# Editing a nanobody against a putative Se/S carrier protein

The target was a putative Se/S carrier protein-like domain-containing protein from Bacillota, or possibly one domain of it.

Target sequence: MEEYLITARSVTHAQRMAQALERRGLHTVVARAPMGLTGKGCGYVLRLRGREKAAAAWGLLREMGFSPAQVFQRWDDGYSEVEL

Starting nanobody: QVQLQESGGGLVQPGGSLRLSCAASGFTFSDYGMSWVRQAPGEGREWVSYISSRSGRTYYADSVKGRFTIARDNVKNTLYLLMDSLKSDDTAVYYCARARLIQNLGRVFINADVWGQGTQVTVSS

Predicted starting complex, target first:
Amino acid sequence: MEEYLITARSVTHAQRMAQALERRGLHTVVARAPMGLTGKGCGYVLRLRGREKAAAAWGLLREMGFSPAQVFQRWDDGYSEVEL
Amino acid sequence: QVQLQESGGGLVQPGGSLRLSCAASGFTFSDYGMSWVRQAPGEGREWVSYISSRSGRTYYADSVKGRFTIARDNVKNTLYLLMDSLKSDDTAVYYCARARLIQNLGRVFINADVWGQGTQVTVSS
């Protein structure tokens, strides 16, 4: 399964999102964003494996009122935005 | 079968404008990012612009910023490149491509899996 990253504004935002997803049975890992990915220096992501899980997480976070900005998929040569 | 077909190229004087179009078929256009890439005679391919699938996020090479505009119409399955303030350096074959914009360590590049046949743009006085 391919790795997906959901961006967050801050470590606190990422942790709240991860906790909310965990309560819904979706395990994620909070990590620093790869260099240059978000462009702003505040760079944290939720890491997930598999497109179906990433799509579910993205939908749930938006439904719950969080504001994740982007989703990226990992490729051999870097990261590319996907729209779930 | 997946297909991209460019149109709108031609001969134009420096300072002029052109609009390129690219018709897409054989795939769900709105699911894919798209790019324009150009190739001048005797040179490699140079990435020009990219637009994301649904959000419409746009990216441009430094050489065309402020002069070129990429756009897409997901209802008509068509990609556009509006080119203003054309210069002789813009002379090239312009290709439409189905692509991903790859970001790695702050660098940006294009990885494309479907290409059109190209349309010639010639900027000459």

The site consisted of strands and neighbouring loops. The binder's CDR2 sat against target Q70, E81 and E83, while CDR3 ran along the stretch from target W75 to S80 and reached the loop at M35. Numbering is sequential along each chain and follows no antibody scheme. All structures and outcomes here came from computation, not experiment. Each variant was compared with its parent, the best design up to that point.

## Q103F

In CDR3, Q103 made a backbone-to-backbone hydrogen bond with target Y79. For predicted binding, Q103F was beneficial, and it was carried forward. F103 kept that bond and settled against target L37 and F72, so the ring probably helped by covering a hydrophobic patch.

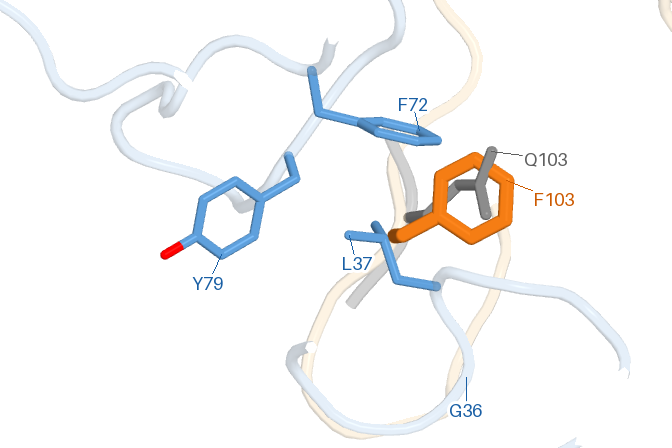
Q103F, with the old side chain gray, the new one orange, and target G36, L37, F72 and Y79 blue. Here and below, any dashes link polar atoms that lie close in one sampled model; only those that persist from model to model count as bonds in the text.

## R57S

R57 in CDR2 lay against target Q70 and formed a salt bridge with E81. R57S weakened modelled binding, so the parent stayed. Serine only grazed E81, and although binder Y59 gained a hydrogen bond there, R100 lost its salt bridge to target D77. Losing these charge pairs may explain the cost in this parent.

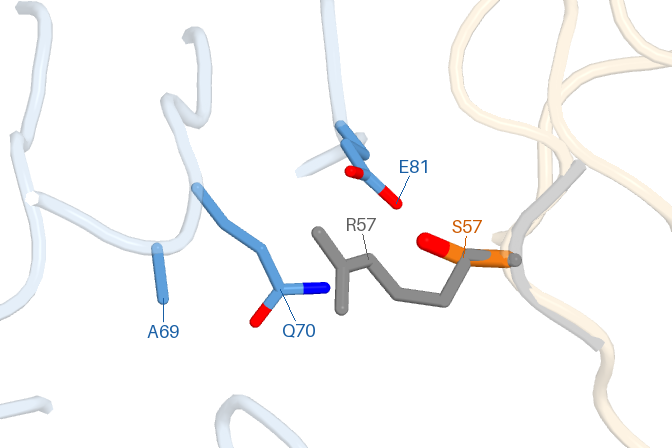
R57S beside target A69, Q70 and E81.

## N104Q

N104 in CDR3 rested on target D77 and G78 and hydrogen-bonded to the D77 backbone. Against N104Q, the parent remained the better predicted binder. Glutamine still touched both residues but lost the bond, and binder I102 lost its hold on them. The extra methylene probably carried the amide past its partner.

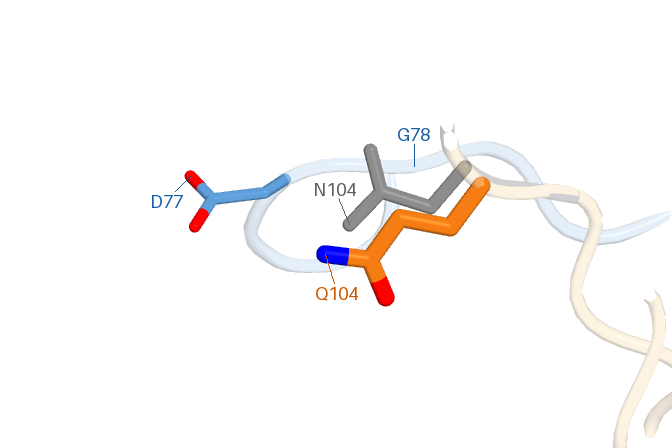
N104Q beside target D77 and G78.

## S52K and R100D

S52 in CDR2 hydrogen-bonded to target E83, while R100 in CDR3 lay against target W75 and S80 and paired with D77. Per the model, S52K with R100D probably impaired recognition severely, and both were dropped. The variant could not be placed reliably. Aspartate may have repelled D77, or lysine may have crowded E83, but the effects could not be separated.

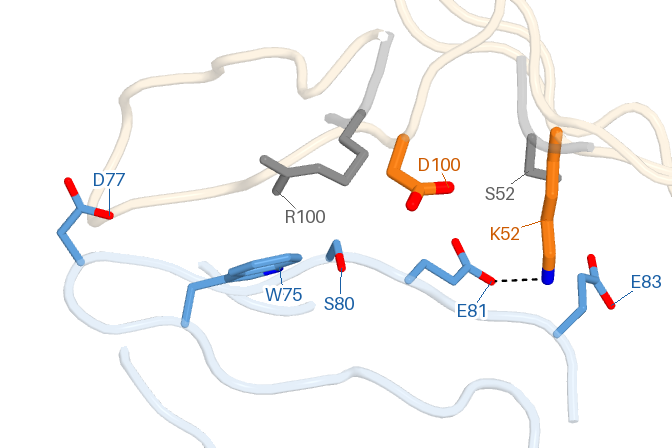
S52K and R100D with target W75, D77, S80, E81 and E83.

## F103K

F103 covered target L37 and F72 and bonded to the Y79 backbone. F103K was detrimental to computed binding, and phenylalanine stayed. Lysine kept the Y79 bond and the L37 contact, even hydrogen-bonding to the L37 backbone, but no longer reached F72. That suggested the patch preferred an aromatic ring to a flexible, charged chain.

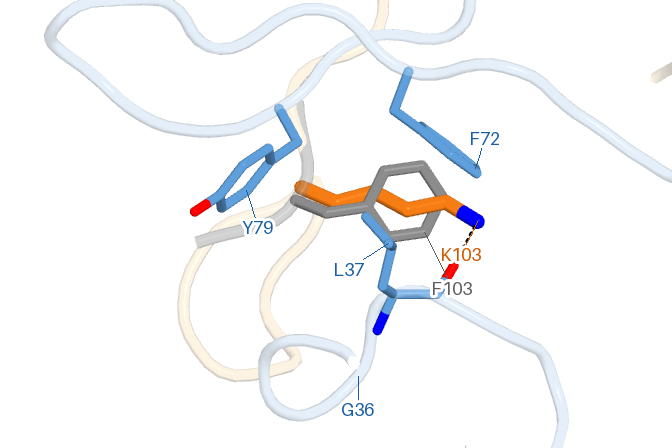
F103K among target G36, L37, F72 and Y79.

## S52T and R54K

Both CDR2 residues engaged target E83: S52 by a hydrogen bond, and R54 by packing and by hydrogen bonds from its backbone and side chain. Together, S52T and R54K improved predicted binding and entered the parent. T52 kept its bond, while K54 kept only the one from its backbone. The binder's S53 backbone gained a bond to E83, and Y59 one to target E81. The loop may have seated better, though neither edit could be credited alone.

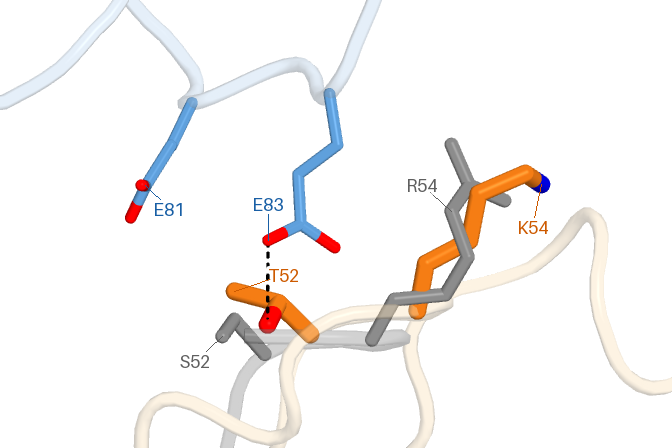
S52T and R54K near target E81 and E83.

## L101N

L101 in CDR3 hydrogen-bonded through its backbone to target S80. With L101N tried, the parent was still expected to be much the better binder. Asparagine kept that bond and added others to target E81, but binder G106 lost its backbone bond to target M35, and F109 left target D77. Leucine may have supported a loop shape that mattered more than the added bonds.

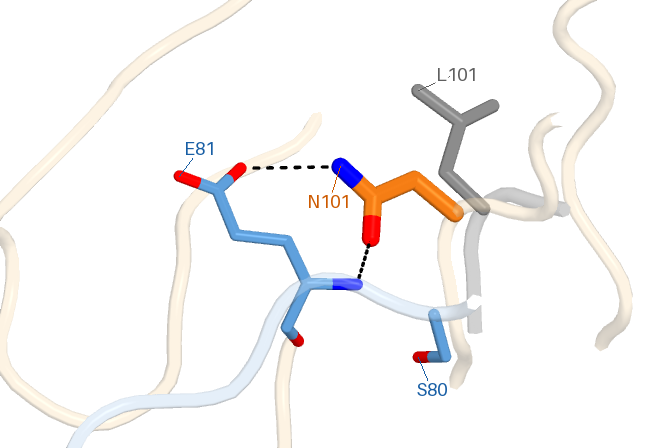
L101N beside target S80 and E81.

## I102Y

I102 in CDR3 nestled against target D77 and G78. The model indicated that I102Y probably impaired recognition greatly, so it was set aside. Tyrosine lay against target W75 and S80 instead, and the backbone bonds from binder L101 and G106 disappeared. The ring was likely too bulky for the original niche.

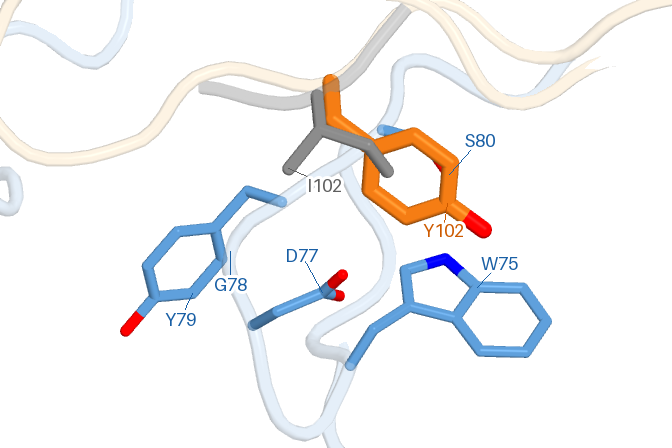
I102Y with target W75, D77, G78, Y79 and S80.

## F109G

Further along CDR3, F109 leaned on target D77. For modelled binding, F109G was detrimental, and it was not kept. Glycine made no lasting contact with the target. Removing the ring probably cost some packing and may have loosened the loop.

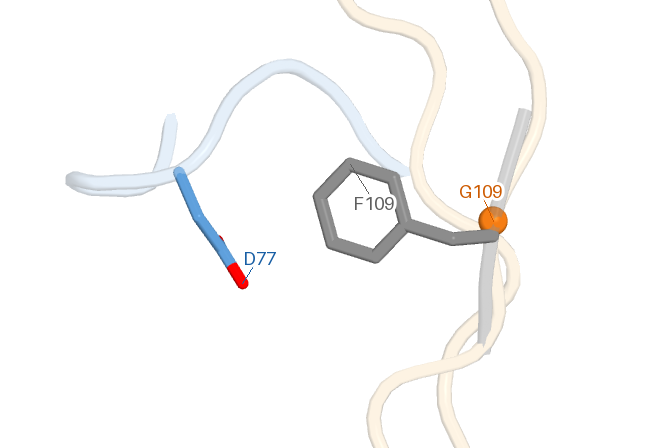
F109G near target D77.

## I102Q

I102 presented a branched, nonpolar side chain to target D77 and G78. I102Q weakened predicted binding, leaving the parent unchanged. Glutamine hydrogen-bonded to target D77 and S80 but gave up G78, and binder F103 came away from target L37. A close fit seemed to count for more here than polar bonds.

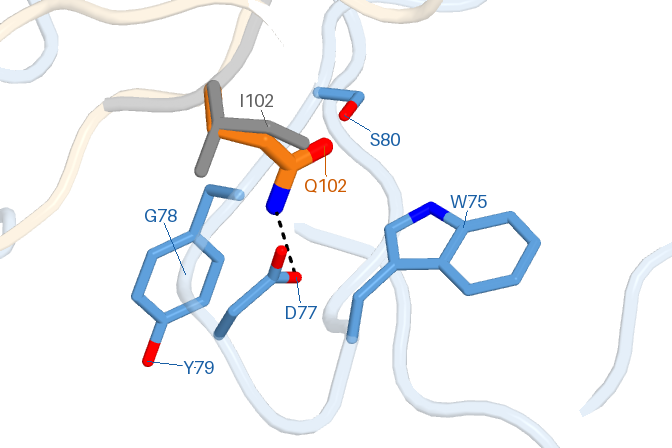
I102Q with target W75, D77, G78, Y79 and S80.

## N104P and G106P

N104 bonded to the backbone of target D77, and G106, also in CDR3, to that of target M35. Against N104P with G106P, the parent remained by far the better computed binder. P104 moved onto target M35 and G36, P106 found no stable partner, and binder L101 lost its bond to target S80. Proline cannot donate a hydrogen bond and restricts the backbone, so either edit could have disrupted the loop.

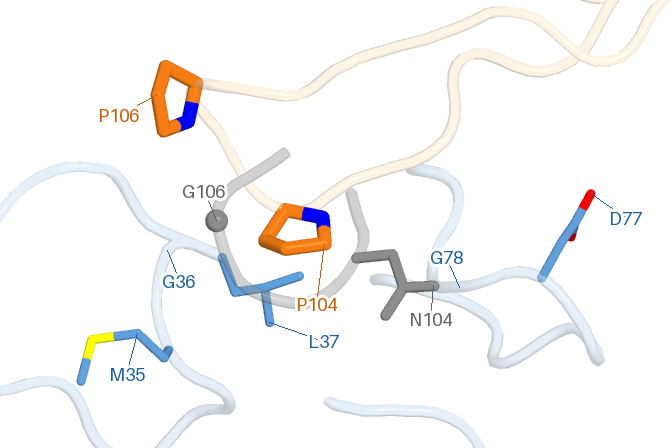
N104P and G106P with target M35, G36, L37, D77 and G78.

## K54R and N104P

K54 bonded through its backbone to target E83, and N104 held target D77 and G78. Per the model, K54R with N104P probably did severe harm to recognition, and neither was kept. No trustworthy arrangement of the complex emerged. Proline was the likelier culprit, since earlier parents had accommodated R54, but it was never tested alone.

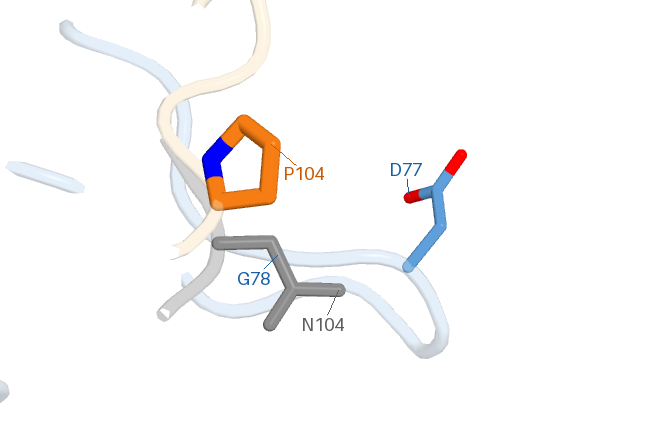
N104P beside target D77 and G78.

## R57S and L105E

R57 now touched target Q70, formed a salt bridge with E81 and bonded to the A69 backbone, while L105 in CDR3 rested on target M35. For predicted binding, R57S with L105E was beneficial, and both were carried forward. S57 hydrogen-bonded to Q70 and E81, and E105 only brushed M35.

R57S alone had been unfavourable, but that was before S52T and R54K, so the gain could not simply be assigned to L105E. Serine may have fitted the edited CDR2 better. The contacts did not explain any benefit from glutamate.

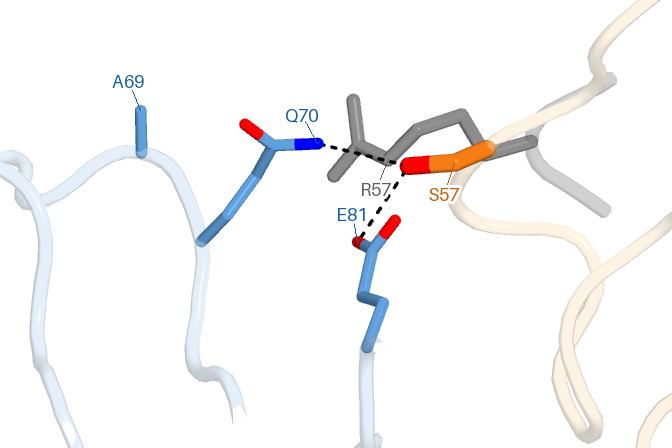
R57S with target A69, Q70 and E81.

## L101Q

L101 still met the target through its backbone bond to S80. L101Q sharply weakened modelled binding and was discarded. Glutamine kept the same bond, so the contacts offered no explanation. Taken with L101N, the result suggested that a hydrophobic side chain here helped to organize CDR3.

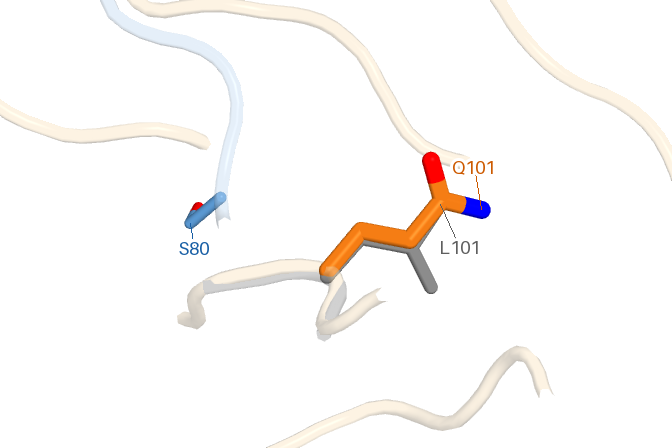
L101Q beside target S80.

## I102V

I102 still sat against target D77 and G78. Once I102V was made, the parent was outperformed in predicted binding, and the variant replaced it. Valine kept both contacts, while binder R100 gained a hydrogen bond to target S80 and N104 lost its packing against D77. Trimming one carbon probably eased a tight fit while preserving the nonpolar, β-branched shape that tyrosine and glutamine lacked.

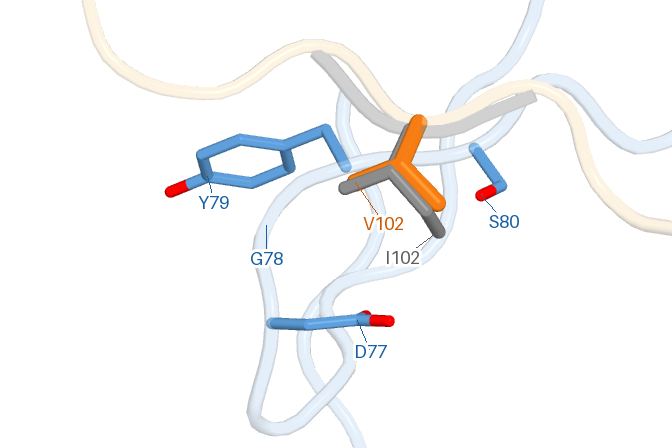
I102V with target D77, G78, Y79 and S80.

## T52Q and L101S

T52 touched target E81 and hydrogen-bonded to E83, and the L101 backbone bonded to target S80. According to the model, T52Q with L101S probably impaired recognition badly, so the parent stood. The complex was too uncertain for contacts to be read. The loss fitted the other polar replacements of L101, though the longer side chain at 52 may have contributed.

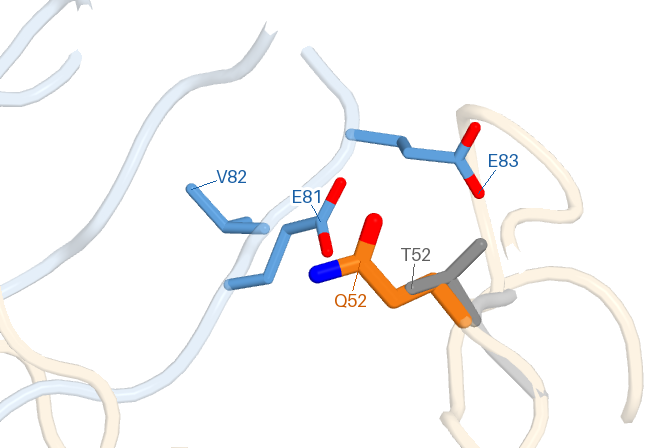
T52Q near target E81, V82 and E83, with the variant laid onto the earlier design's pose.

## G106V

G106 paired its backbone with that of target M35. For computed binding, G106V was strongly detrimental, and glycine stayed. Valine made no persistent contact, and binder N104 slipped off target G78. The close approach to M35 probably depended on glycine's small size or backbone freedom.

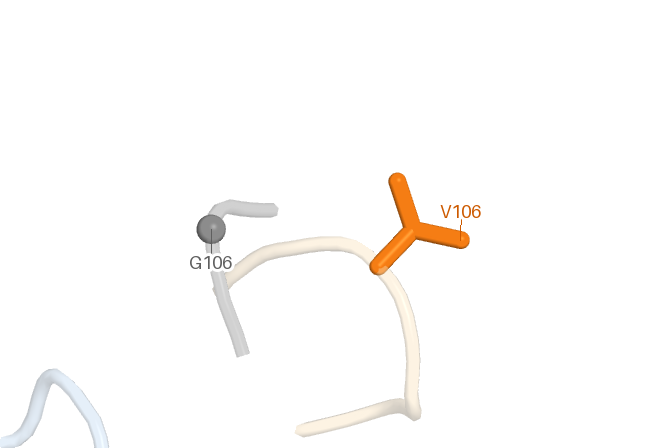
G106V, with the old binder laid onto the new pose.

## R100S and F109R

R100 engaged target W75, D77 and S80, whereas F109 by now only skimmed D77. Together, R100S and F109R greatly weakened predicted binding and were not adopted. Neither new residue held the target, and the binder shifted, losing hydrogen bonds from Y59, G106 and N111 to target Q70, M35 and D77, respectively. Removing R100 was a plausible cause, but F109R could have shared the blame.

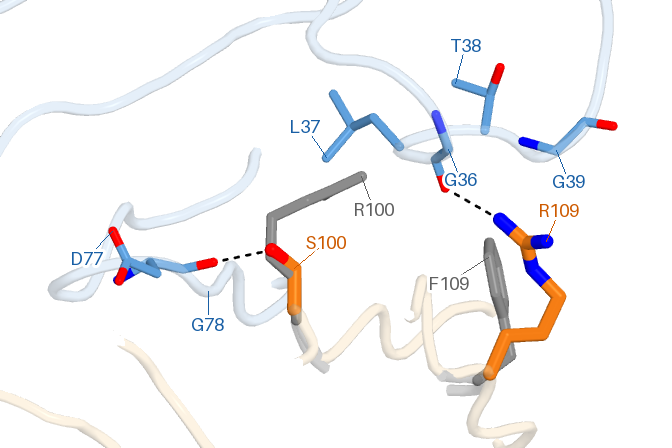
R100S and F109R with target G36 to G39, D77 and G78, and the old binder laid onto the new pose.

## What this target wants from a binder

The best design carried S52T, R54K, R57S, I102V, Q103F and L105E. It was predicted to bind far better than the start, and its interface was modelled with confidence.

Final nanobody: QVQLQESGGGLVQPGGSLRLSCAASGFTFSDYGMSWVRQAPGEGREWVSYITSKSGSTYYADSVKGRFTIARDNVKNTLYLLMDSLKSDDTAVYYCARARLVFNEGRVFINADVWGQGTQVTVSS

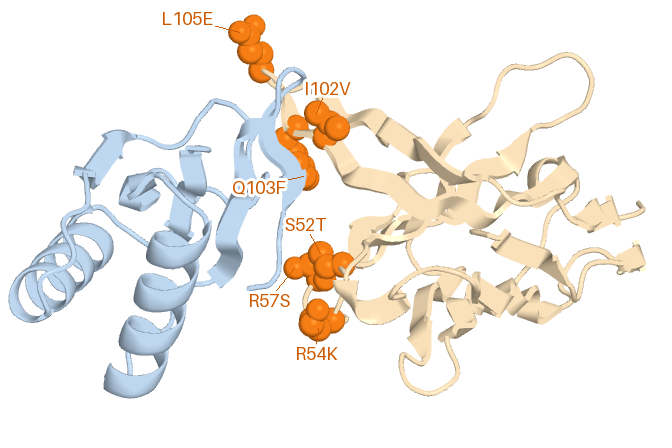
The whole final complex, with the target pale blue, the binder pale orange and side chains that differ from the start as orange spheres.

In CDR3, the predictions favoured an aromatic ring at 103 over target L37 and F72, and a small, branched, nonpolar residue at 102 against target D77 and G78. They also favoured keeping L101, N104 and G106, which hydrogen-bonded to target S80, D77 and M35, respectively. Phenylalanine did better than glycine at 109. R100 appeared well suited to target W75 and D77, though it was never edited alone.

In CDR2, the preferred design held target E83 with T52 and the loop's backbone, and target E81 with the hydroxyls of S57 and Y59. T52, K54 and S57, like E105 in CDR3, were favoured only as parts of paired edits.

The predictions argued against polar residues at 101, bulky or polar ones at 102, lysine at 103, a longer amide at 104, valine at 106 and, on paired evidence only, prolines at 104 and 106. Added hydrogen bonds did not rescue variants that gave up the close fit of CDR3.